# Side-chain swaps in a nanobody designed against a Marinoscillum LVIVD repeat-containing protein

The target was an LVIVD repeat-containing protein from Marinoscillum.

Target sequence, possibly a single domain: MRVLISSLLMAGSLLIGCTDSFEPDFEQESVMGFKPIYADGDQQLALESARAIELAGKIYAYQNLLFVNEVGKGVHIFDNTDPKNPTNLRFLSIPGNNDVAIKKGVMYADSYNDLLALEVTQDTVLLLKRIESVMGFSEEYPFENNSYFECVDPEKGKVVGWERTELEKPKCYRP

Starting nanobody, numbered sequentially along the chain: EVQLVESGGGLVQAGGSLRLSCVASGITISGHTLAWYRQPPGNERDWVATIKDGIKIYADSVKGRFTVSRDNAKNTLYLQMNSLEPEDTATYYCWDSDSKIWGQGTLVTVSS

Co-folded model of the target and the binder:
Amino acid sequence: MRVLISSLLMAGSLLIGCTDSFEPDFEQESVMGFKPIYADGDQQLALESARAIELAGKIYAYQNLLFVNEVGKGVHIFDNTDPKNPTNLRFLSIPGNNDVAIKKGVMYADSYNDLLALEVTQDTVLLLKRIESVMGFSEEYPFENNSYFECVDPEKGKVVGWERTELEKPKCYRP
Amino acid sequence: EVQLVESGGGLVQAGGSLRLSCVASGITISGHTLAWYRQPPGNERDWVATIKDGIKIYADSVKGRFTVSRDNAKNTLYLQMNSLEPEDTATYYCWDSDSKIWGQGTLVTVSS
Repeated sequence: MRVLISSLLMAGSLLIGCTDSFEPDFEQESVMGFKPIYADGDQQLALESARAIELAGKIYAYQNLLFVNEVGKGVHIFDNTDPKNPTNLRFLSIPGNNDVAIKKGVMYADSYNDLLALEVTQDTVLLLKRIESVMGFSEEYPFENNSYFECVDPEKGKVVGWERTELEKPKCYRP
Repeated sequence: EVQLVESGGGLVQAGGSLRLSCVASGITISGHTLAWYRQPPGNERDWVATIKDGIKIYADSVKGRFTVSRDNAKNTLYLQMNSLEPEDTATYYCWDSDSKIWGQGTLVTVSS
């Protein structure tokens, strides 16, 4: 019945039951880690009106244009004919985009784990080719090992990027 | 540990000037795309300026008044703010697009 077996099994169970064996340290109130950036609904590949920069990523210069990444969402296109006064022309919406380059007039852009080849004019964007699953982006955890992160909330949408910030008692850790 | 640390904020009268600094440690910012943002009290964070190499772009609200610059030898990003207005009151943050890291912020208060 009861008493003797439970004390040994409870001790063994407690030792094996490192049920909260997940570290990090519960005593830390805040720590630097990663916060997911979520997609904005069902974003589509499209050439849209200019909009303000929200979270600037990489800048790519090509001829008289500047392309300024909106992290995870596409590129702002600036007229750089006068480098002292670049003007915001359009926004090229590319779901899950973090980088672009242009070679021989074709734009190459990531979209999540895919590589897109795009033809971009003043009025339109055409998808020339999609090469699936050639990028190494993860929607489940940040790119850095041994990092704390805010746990992904699947109800908020797909993760399109990560930003490093101070987190309050994060519950997720990537070894 | 990688950090960005802002300084130079404070209280200033309208029409005055301030220079903010953002010192990076644990990384070298040379070649990086760097930006300033600001968050007015009780409001969302707004983009202010971005710099990459010799390329500088500004929000319309600060063009002609603010100048972003960098000193790679000091691993430091700067924001020179002139002709300050009460609407410039905010916590100012630096952002490194390559490292995906924010600074902690420095408060600027512009009084009339």

All structures and binding outcomes described here were computed rather than measured.

## Trial 1: Trp95→Leu/Ile101→Glu

Predicted affinity decreased with Trp95→Leu/Ile101→Glu, and the starting design remained the incumbent. In the binder's CDR3, Trp95 had rested against target Leu55 and Glu163 and hydrogen-bonded to the backbone of target Ala56. Leucine, smaller and without a side-chain donor, only grazed Leu55. Binder Glu101 gave up isoleucine's contact with target Met32 but formed a salt bridge with target Arg164, while binder Lys100 lost its backbone bond to that arginine. The added charge pairing apparently could not offset the losses.

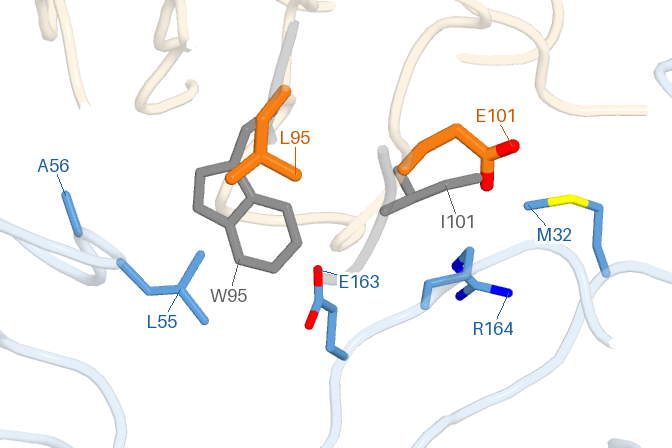
Ile101→Glu and Trp95→Leu near target Met32, Leu55, Ala56, Glu163 and Arg164, with old side chains gray, new ones orange and target residues blue. Each close-up shows one of several predicted models, with close polar atoms joined by dashes; the description keeps to bonds found in a majority of the models.

## Trial 2: Thr33→Ile/Ile101→Val

The Thr33→Ile/Ile101→Val variant was less likely to bind than the incumbent, by the model. In CDR1, Ile33 kept threonine's contact with target Ile59 and also reached target Lys58. The shorter Val101 still lay against target Arg164 but no longer met Met32. Either swap could have been responsible.

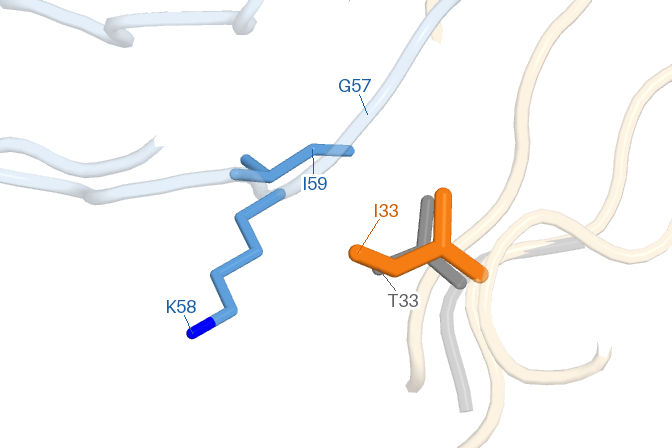
Thr33→Ile beside target Gly57, Lys58 and Ile59.

## Trial 3: Thr33→Asn/Ile57→Phe

Thr33→Asn/Ile57→Phe decreased predicted affinity sharply. Binder Thr33 had touched target Ile59, and Ile57 in CDR2 had sat against target Phe78 and Pro86. The variant could not be placed reliably on the target, so its contacts were unknown. A polar amide or a bulky ring may have fitted these nonpolar surfaces poorly.

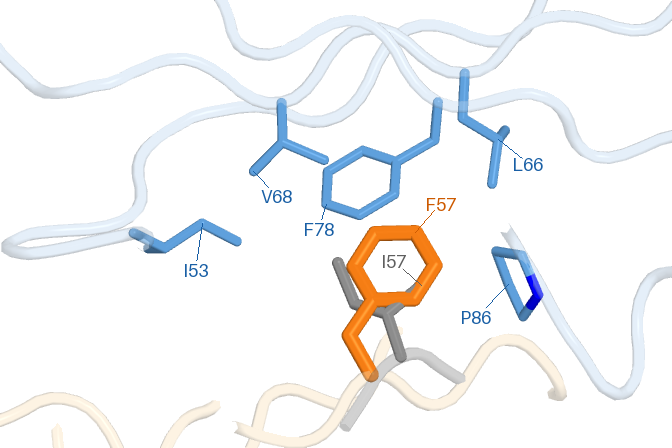
Ile57→Phe among target Ile53, Leu66, Val68, Phe78 and Pro86.

## Trial 4: Ile55→Ser/Lys56→Asn

By the model, Ile55→Ser/Lys56→Asn made binding less likely. In CDR2, Ile55 had spanned target Ile59 and Leu66, whereas serine reached only Leu66. Binder position 56 stayed peripheral, brushing target Pro86 before the swap and both Pro83 and Pro86 afterward. Binder Lys52 gained a hydrogen bond to the target Ile59 backbone, but the loss of nonpolar surface plausibly mattered more.

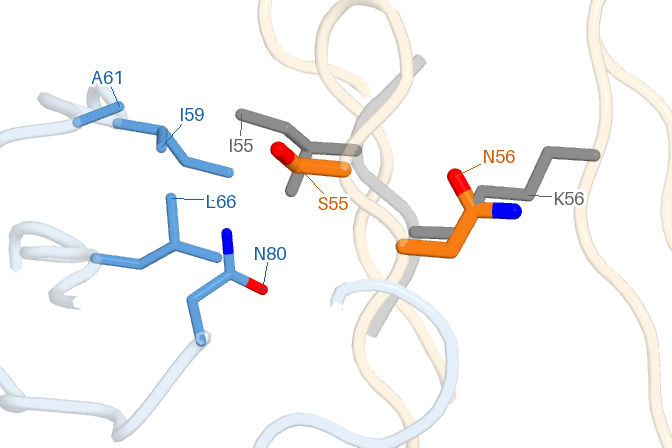
Ile55→Ser and Lys56→Asn with target Ile59, Ala61, Leu66 and Asn80.

## Trial 5: Ile55→Leu/Ser99→Asn

With Ile55→Leu/Ser99→Asn, predicted affinity fell below the incumbent's. The binder's new leucine retained target Leu66 but lost Ile59, suggesting that side-chain shape mattered as well as hydrophobicity. In CDR3, Asn99 made only glancing contact with target Arg164, as serine had. The effects of the two swaps were not separated.

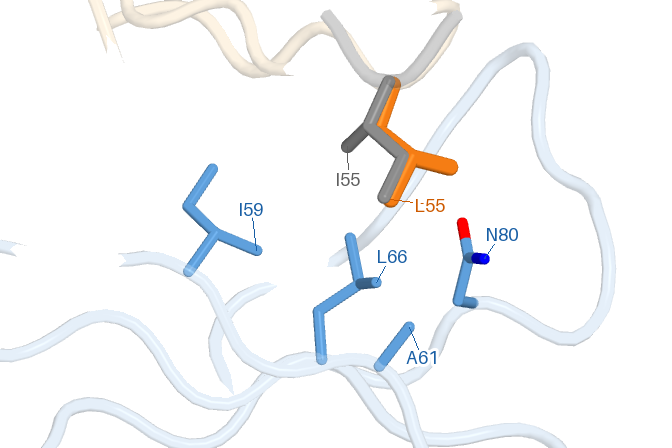
Ile55→Leu near target Ile59, Ala61, Leu66 and Asn80.

## Trial 6: His32→Tyr/Lys52→Tyr

His32→Tyr/Lys52→Tyr increased predicted affinity, and both swaps were carried forward in a new incumbent. Binder position 32, in CDR1, had no persistent target contact as either residue. In CDR2, Tyr52 lay against target Ile59 as lysine had, and an uncharged ring may have been a better partner for that aliphatic side chain. Elsewhere, binder Val2 gained a backbone hydrogen bond to target Arg164, and binder Lys100 and Trp102 gained packing against target Val71 and Glu163, respectively. Neither tyrosine could be credited alone.

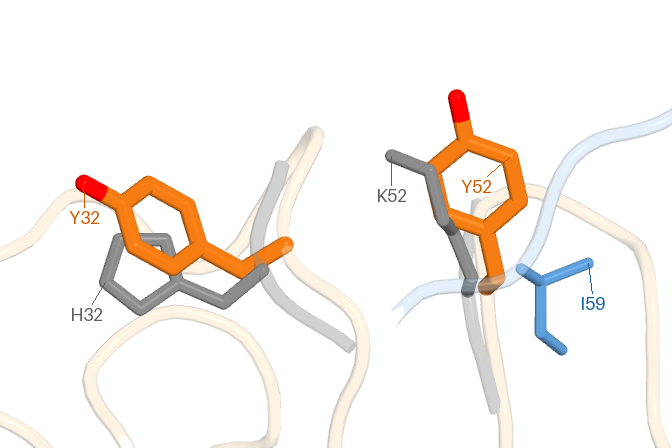
Lys52→Tyr and His32→Tyr, shown with target Ile59.

## Trial 7: Ile57→Lys/Ser97→Thr

The model rated Ile57→Lys/Ser97→Thr far less likely to bind than the new incumbent. Binder Ile57 had contacted target Phe78 and Pro86, while Ser97 in CDR3 had nestled against target Gly57 and hydrogen-bonded to the Ala56 and Gly57 backbone. No dependable arrangement emerged for the variant. A charge on the hydrophobic patch and an extra methyl group near the target backbone were both plausible causes.

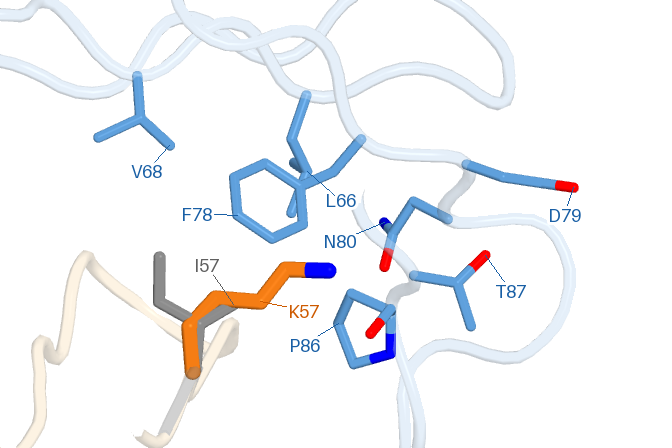
Ile57→Lys, with the variant overlaid on the earlier design's pose, near target Leu66, Val68, Phe78 and Pro86.

## Trial 8: Ile55→Glu/Ile101→Leu

Ile55→Glu/Ile101→Leu brought a large decrease in predicted affinity. In the incumbent, Ile55 had covered target Ile59 and Leu66, and Ile101 had leaned on target Arg164. The variant's position was too uncertain to assign contacts. Stripping water from a carboxylate beside nonpolar residues is generally costly, although the leucine may also have contributed.

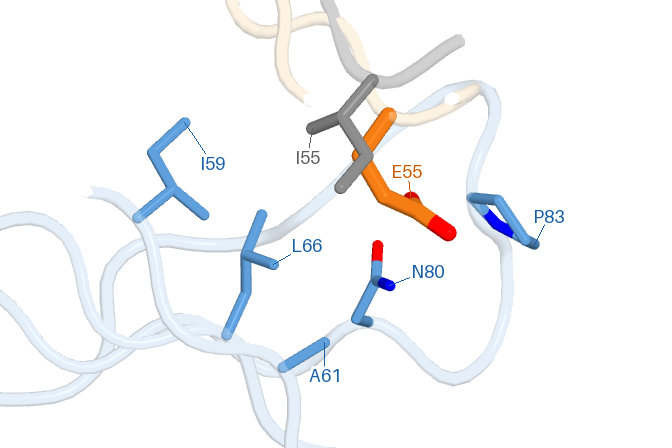
Ile55→Glu with target Ile59, Ala61, Leu66, Asn80 and Pro83.

## Trial 9: Ile55→Lys/Ser97→Asn

After Ile55→Lys/Ser97→Asn, the nanobody was much less likely to bind, by the model. Binder Ile55 had engaged target Ile59 and Leu66, and Ser97 the backbone of target Ala56 and Gly57, but neither replacement could be located with confidence. Lysine probably suited the nonpolar surface no better than glutamate, and asparagine may have been too large for serine's place.

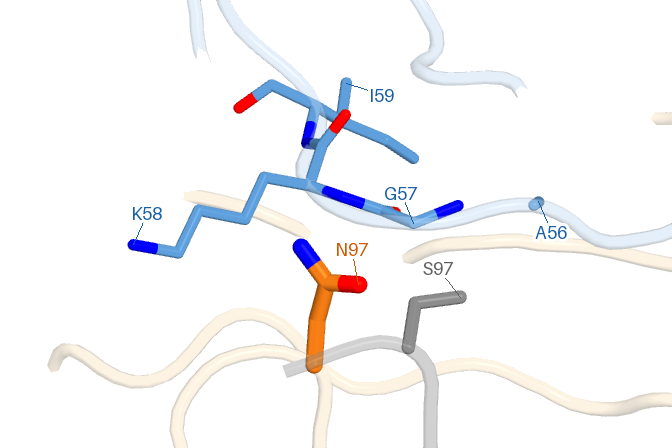
Ser97→Asn beside target Ala56, Gly57, Lys58 and Ile59.

## Trial 10: Ile29→Phe/Ser99→Arg

Ile29→Phe/Ser99→Arg made binding more likely, by the model, and this variant became the incumbent. Neither binder position 29 in CDR1 nor position 99 in CDR3 touched the target consistently, before or after. The backbone hydrogen bond from binder Val2 to target Arg164 disappeared. The contacts did not explain the gain.

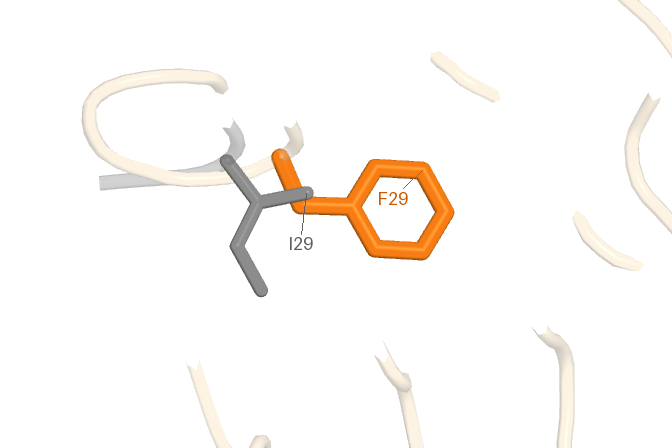
Ile29→Phe, with no target residue near enough to be drawn.

## Trial 11: Tyr52→Glu/Asp98→Asn

For Tyr52→Glu/Asp98→Asn, predicted affinity decreased. Binder Glu52 still touched target Ile59 and added a hydrogen bond to its backbone. In CDR3, Asn98 stayed against target Lys58, as aspartate had. Since these contacts survived, the cost may have come from removing the aromatic ring beside Ile59 or the negative charge beside Lys58.

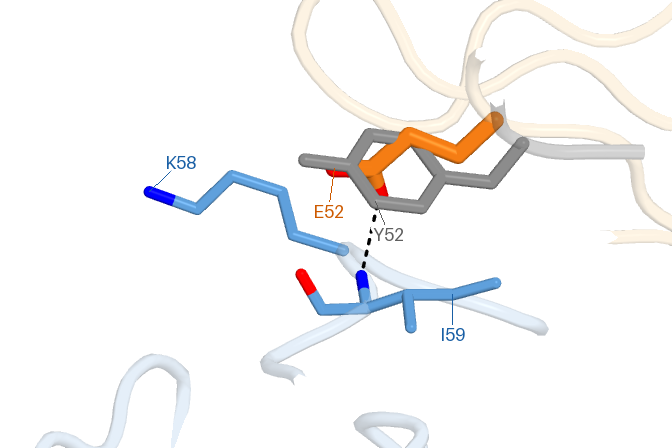
Tyr52→Glu next to target Lys58 and Ile59.

## Trial 12: Ser97→Thr/Ile101→Ser

The Ser97→Thr/Ile101→Ser variant showed a steep drop in predicted affinity. Binder Thr97 pressed against target Ala56 and Gly57 but lacked serine's hydrogen bond to the Ala56 backbone. Binder Ser101 scarcely reached target Arg164, and Trp102 lost its packing against target Glu163. Crowding at binder position 97, reduced packing at 101, or both could have accounted for the result.

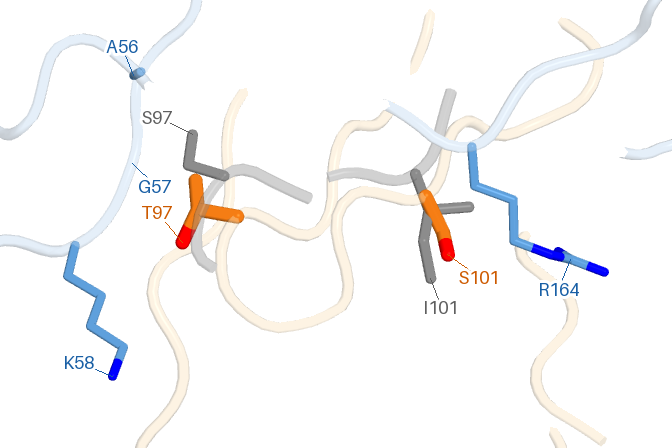
Ser97→Thr and Ile101→Ser with target Ala56, Gly57, Lys58 and Arg164.

## Trial 13: Ile55→Met/Trp95→Asn

Ile55→Met/Trp95→Asn left the design far less likely to bind, by the model. Binder Met55 kept isoleucine's contact with target Leu66 and extended to Ala61. Binder Asn95, however, retained none of tryptophan's interactions with target Leu55, Ala56 and Glu163, and framework Tyr37 lost both its hydrogen bond and its packing with target Glu54. The pattern pointed to the missing indole ring, although that swap was not tested alone.

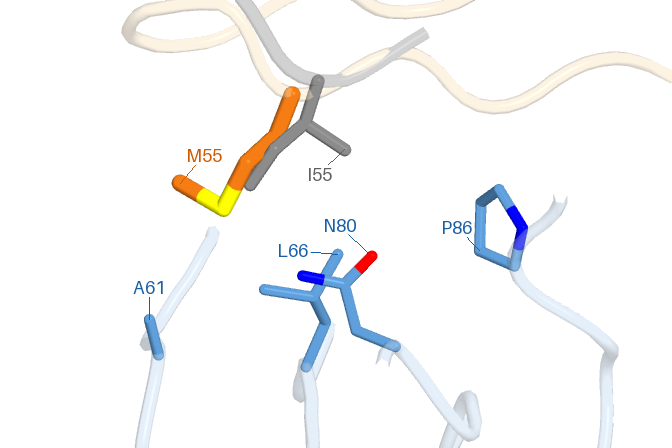
Ile55→Met near target Ala61, Leu66, Asn80 and Pro86.

## Trial 14: Ile57→Met/Ile101→Thr

With Ile57→Met/Ile101→Thr, predicted affinity decreased greatly. Binder Met57 kept the contact with target Phe78 and added Val68, while Thr101 stayed against target Arg164, where isoleucine had been. These contacts offered no clear reason for so large a drop. Methionine's flexibility and threonine's smaller nonpolar surface were possible costs.

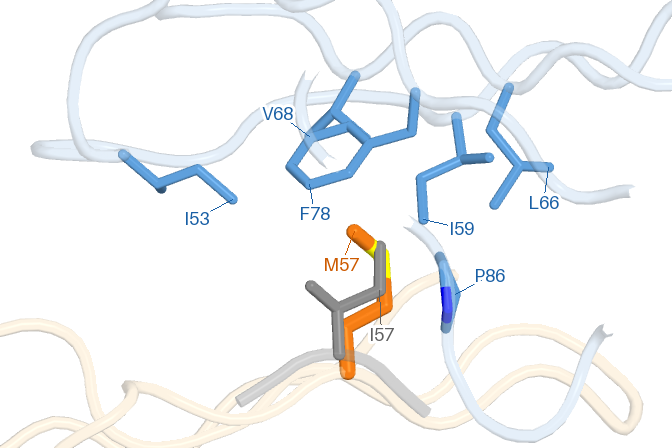
Ile57→Met among target Ile53, Ile59, Leu66, Val68, Phe78 and Pro86.

## Trial 15: Thr33→Ser/Ser97→Ala

Thr33→Ser/Ser97→Ala raised predicted affinity, and both swaps passed into the incumbent. Binder Ser33 preserved the contact with target Ile59 despite losing a methyl group. Binder Ala97 remained against target Gly57 but gave up the hydrogen bond to the Ala56 backbone. That bond was evidently dispensable in this pairing, perhaps because alanine fitted the tight space without the cost of burying a hydroxyl. The benefit could have come from either swap.

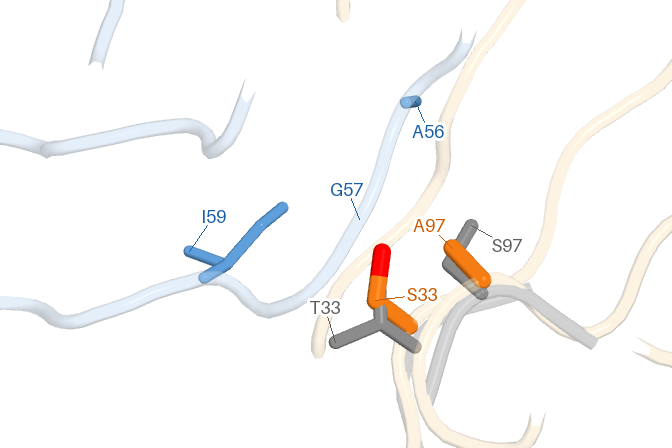
Ser97→Ala and Thr33→Ser beside target Ala56, Gly57 and Ile59.

## Trial 16: Ser33→Asn/Lys56→Ile

By the model, the Ser33→Asn/Lys56→Ile variant was much less likely to bind than the incumbent. Binder Asn33 still met target Ile59 and added a hydrogen bond to the Gly57 backbone. Binder Ile56 only skimmed target Pro86, where lysine had brushed Pro83 as well. Framework Arg45 gained a salt bridge with target Glu163, but binder Asp98 and Trp102 lost their packing against target Lys58 and Glu163, respectively. The larger residue at position 33 may have disturbed the surrounding fit.

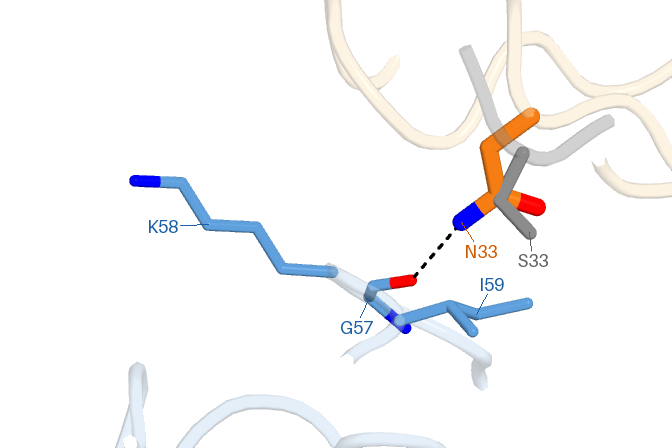
Ser33→Asn with target Gly57, Lys58 and Ile59.

## Trial 17: Ser33→Gly/Ile55→Leu

Ser33→Gly/Ile55→Leu sharply lowered predicted affinity, and the incumbent was retained. Binder Ser33 had touched target Ile59, and binder Ile55 target Leu66, but the variant gave no trustworthy binding geometry. Glycine removed a contacting side chain and may have loosened CDR1. The same leucine swap had also accompanied the decrease in trial 5.

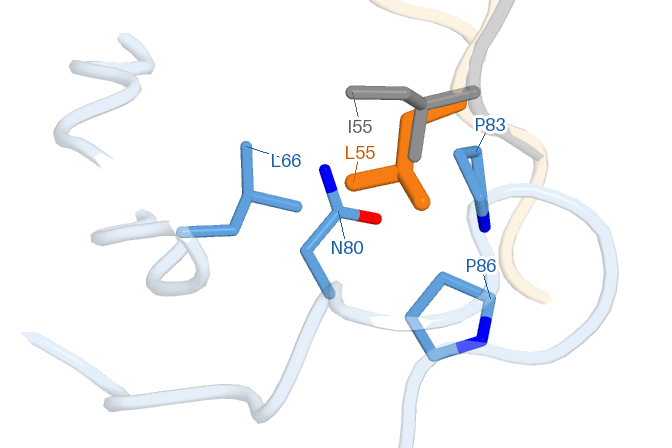
Ile55→Leu, with the variant overlaid on the earlier design's pose, near target Leu66, Asn80, Pro83 and Pro86.

## Final design: Ile29→Phe/His32→Tyr/Thr33→Ser/Lys52→Tyr/Ser97→Ala/Ser99→Arg

The best design was that of trial 15, which also carried the swaps from trials 6 and 10. By the model, it was far more likely to bind than the starting nanobody, and its interface was predicted with confidence.

Final sequence: EVQLVESGGGLVQAGGSLRLSCVASGITFSGYSLAWYRQPPGNERDWVATIYDGIKIYADSVKGRFTVSRDNAKNTLYLQMNSLEPEDTATYYCWDADRKIWGQGTLVTVSS

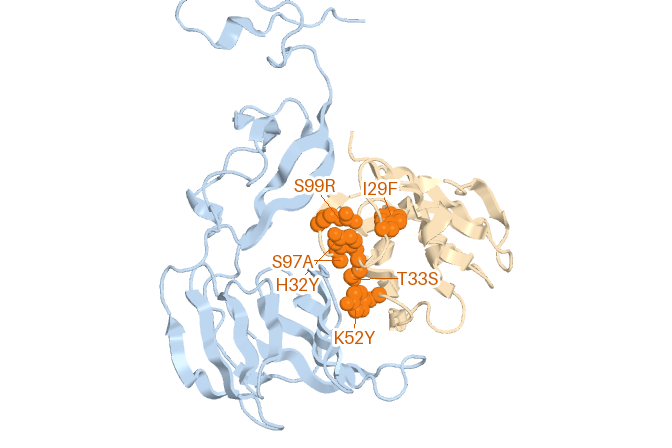
The whole final complex, with the target pale blue, the binder pale orange and side chains that differ from the start as orange spheres.

## What the predictions favored against this target

The predictions favored aromatic binder residues around target Leu55, each also making hydrogen bonds: Tyr37 to the backbone of target Glu54 and Ala56, Trp95 to that of Ala56, and Trp102 to target Glu163 and the Arg164 backbone. Both variants lacking Trp95 fared worse. Nearby, binder Val2 and Lys100 made backbone hydrogen bonds to target Arg164.

Nonpolar packing carried much of the rest, with binder Trp47 on target Ile53, Tyr52 on target Ile59, and Ile55, Ile57 and Ile101 on target Leu66, Phe78 and Arg164, respectively. Every variant that replaced one of these three binder isoleucines lost predicted affinity, even when the swap was conservative.

Along target Gly57 to Ile59, the model preferred small binder side chains, Ser33 and Ala97, with Asp98 beside target Lys58. Binder Phe29, Tyr32 and Arg99 accompanied gains without lasting contacts of their own.

Because all swaps came in pairs, these preferences were inferences. On that basis, the predictions argued against charge at binder positions 55 and 57, threonine or asparagine at 97, and isoleucine, asparagine or glycine at 33. They favored preserving close packing over trading it for an extra hydrogen bond or salt bridge.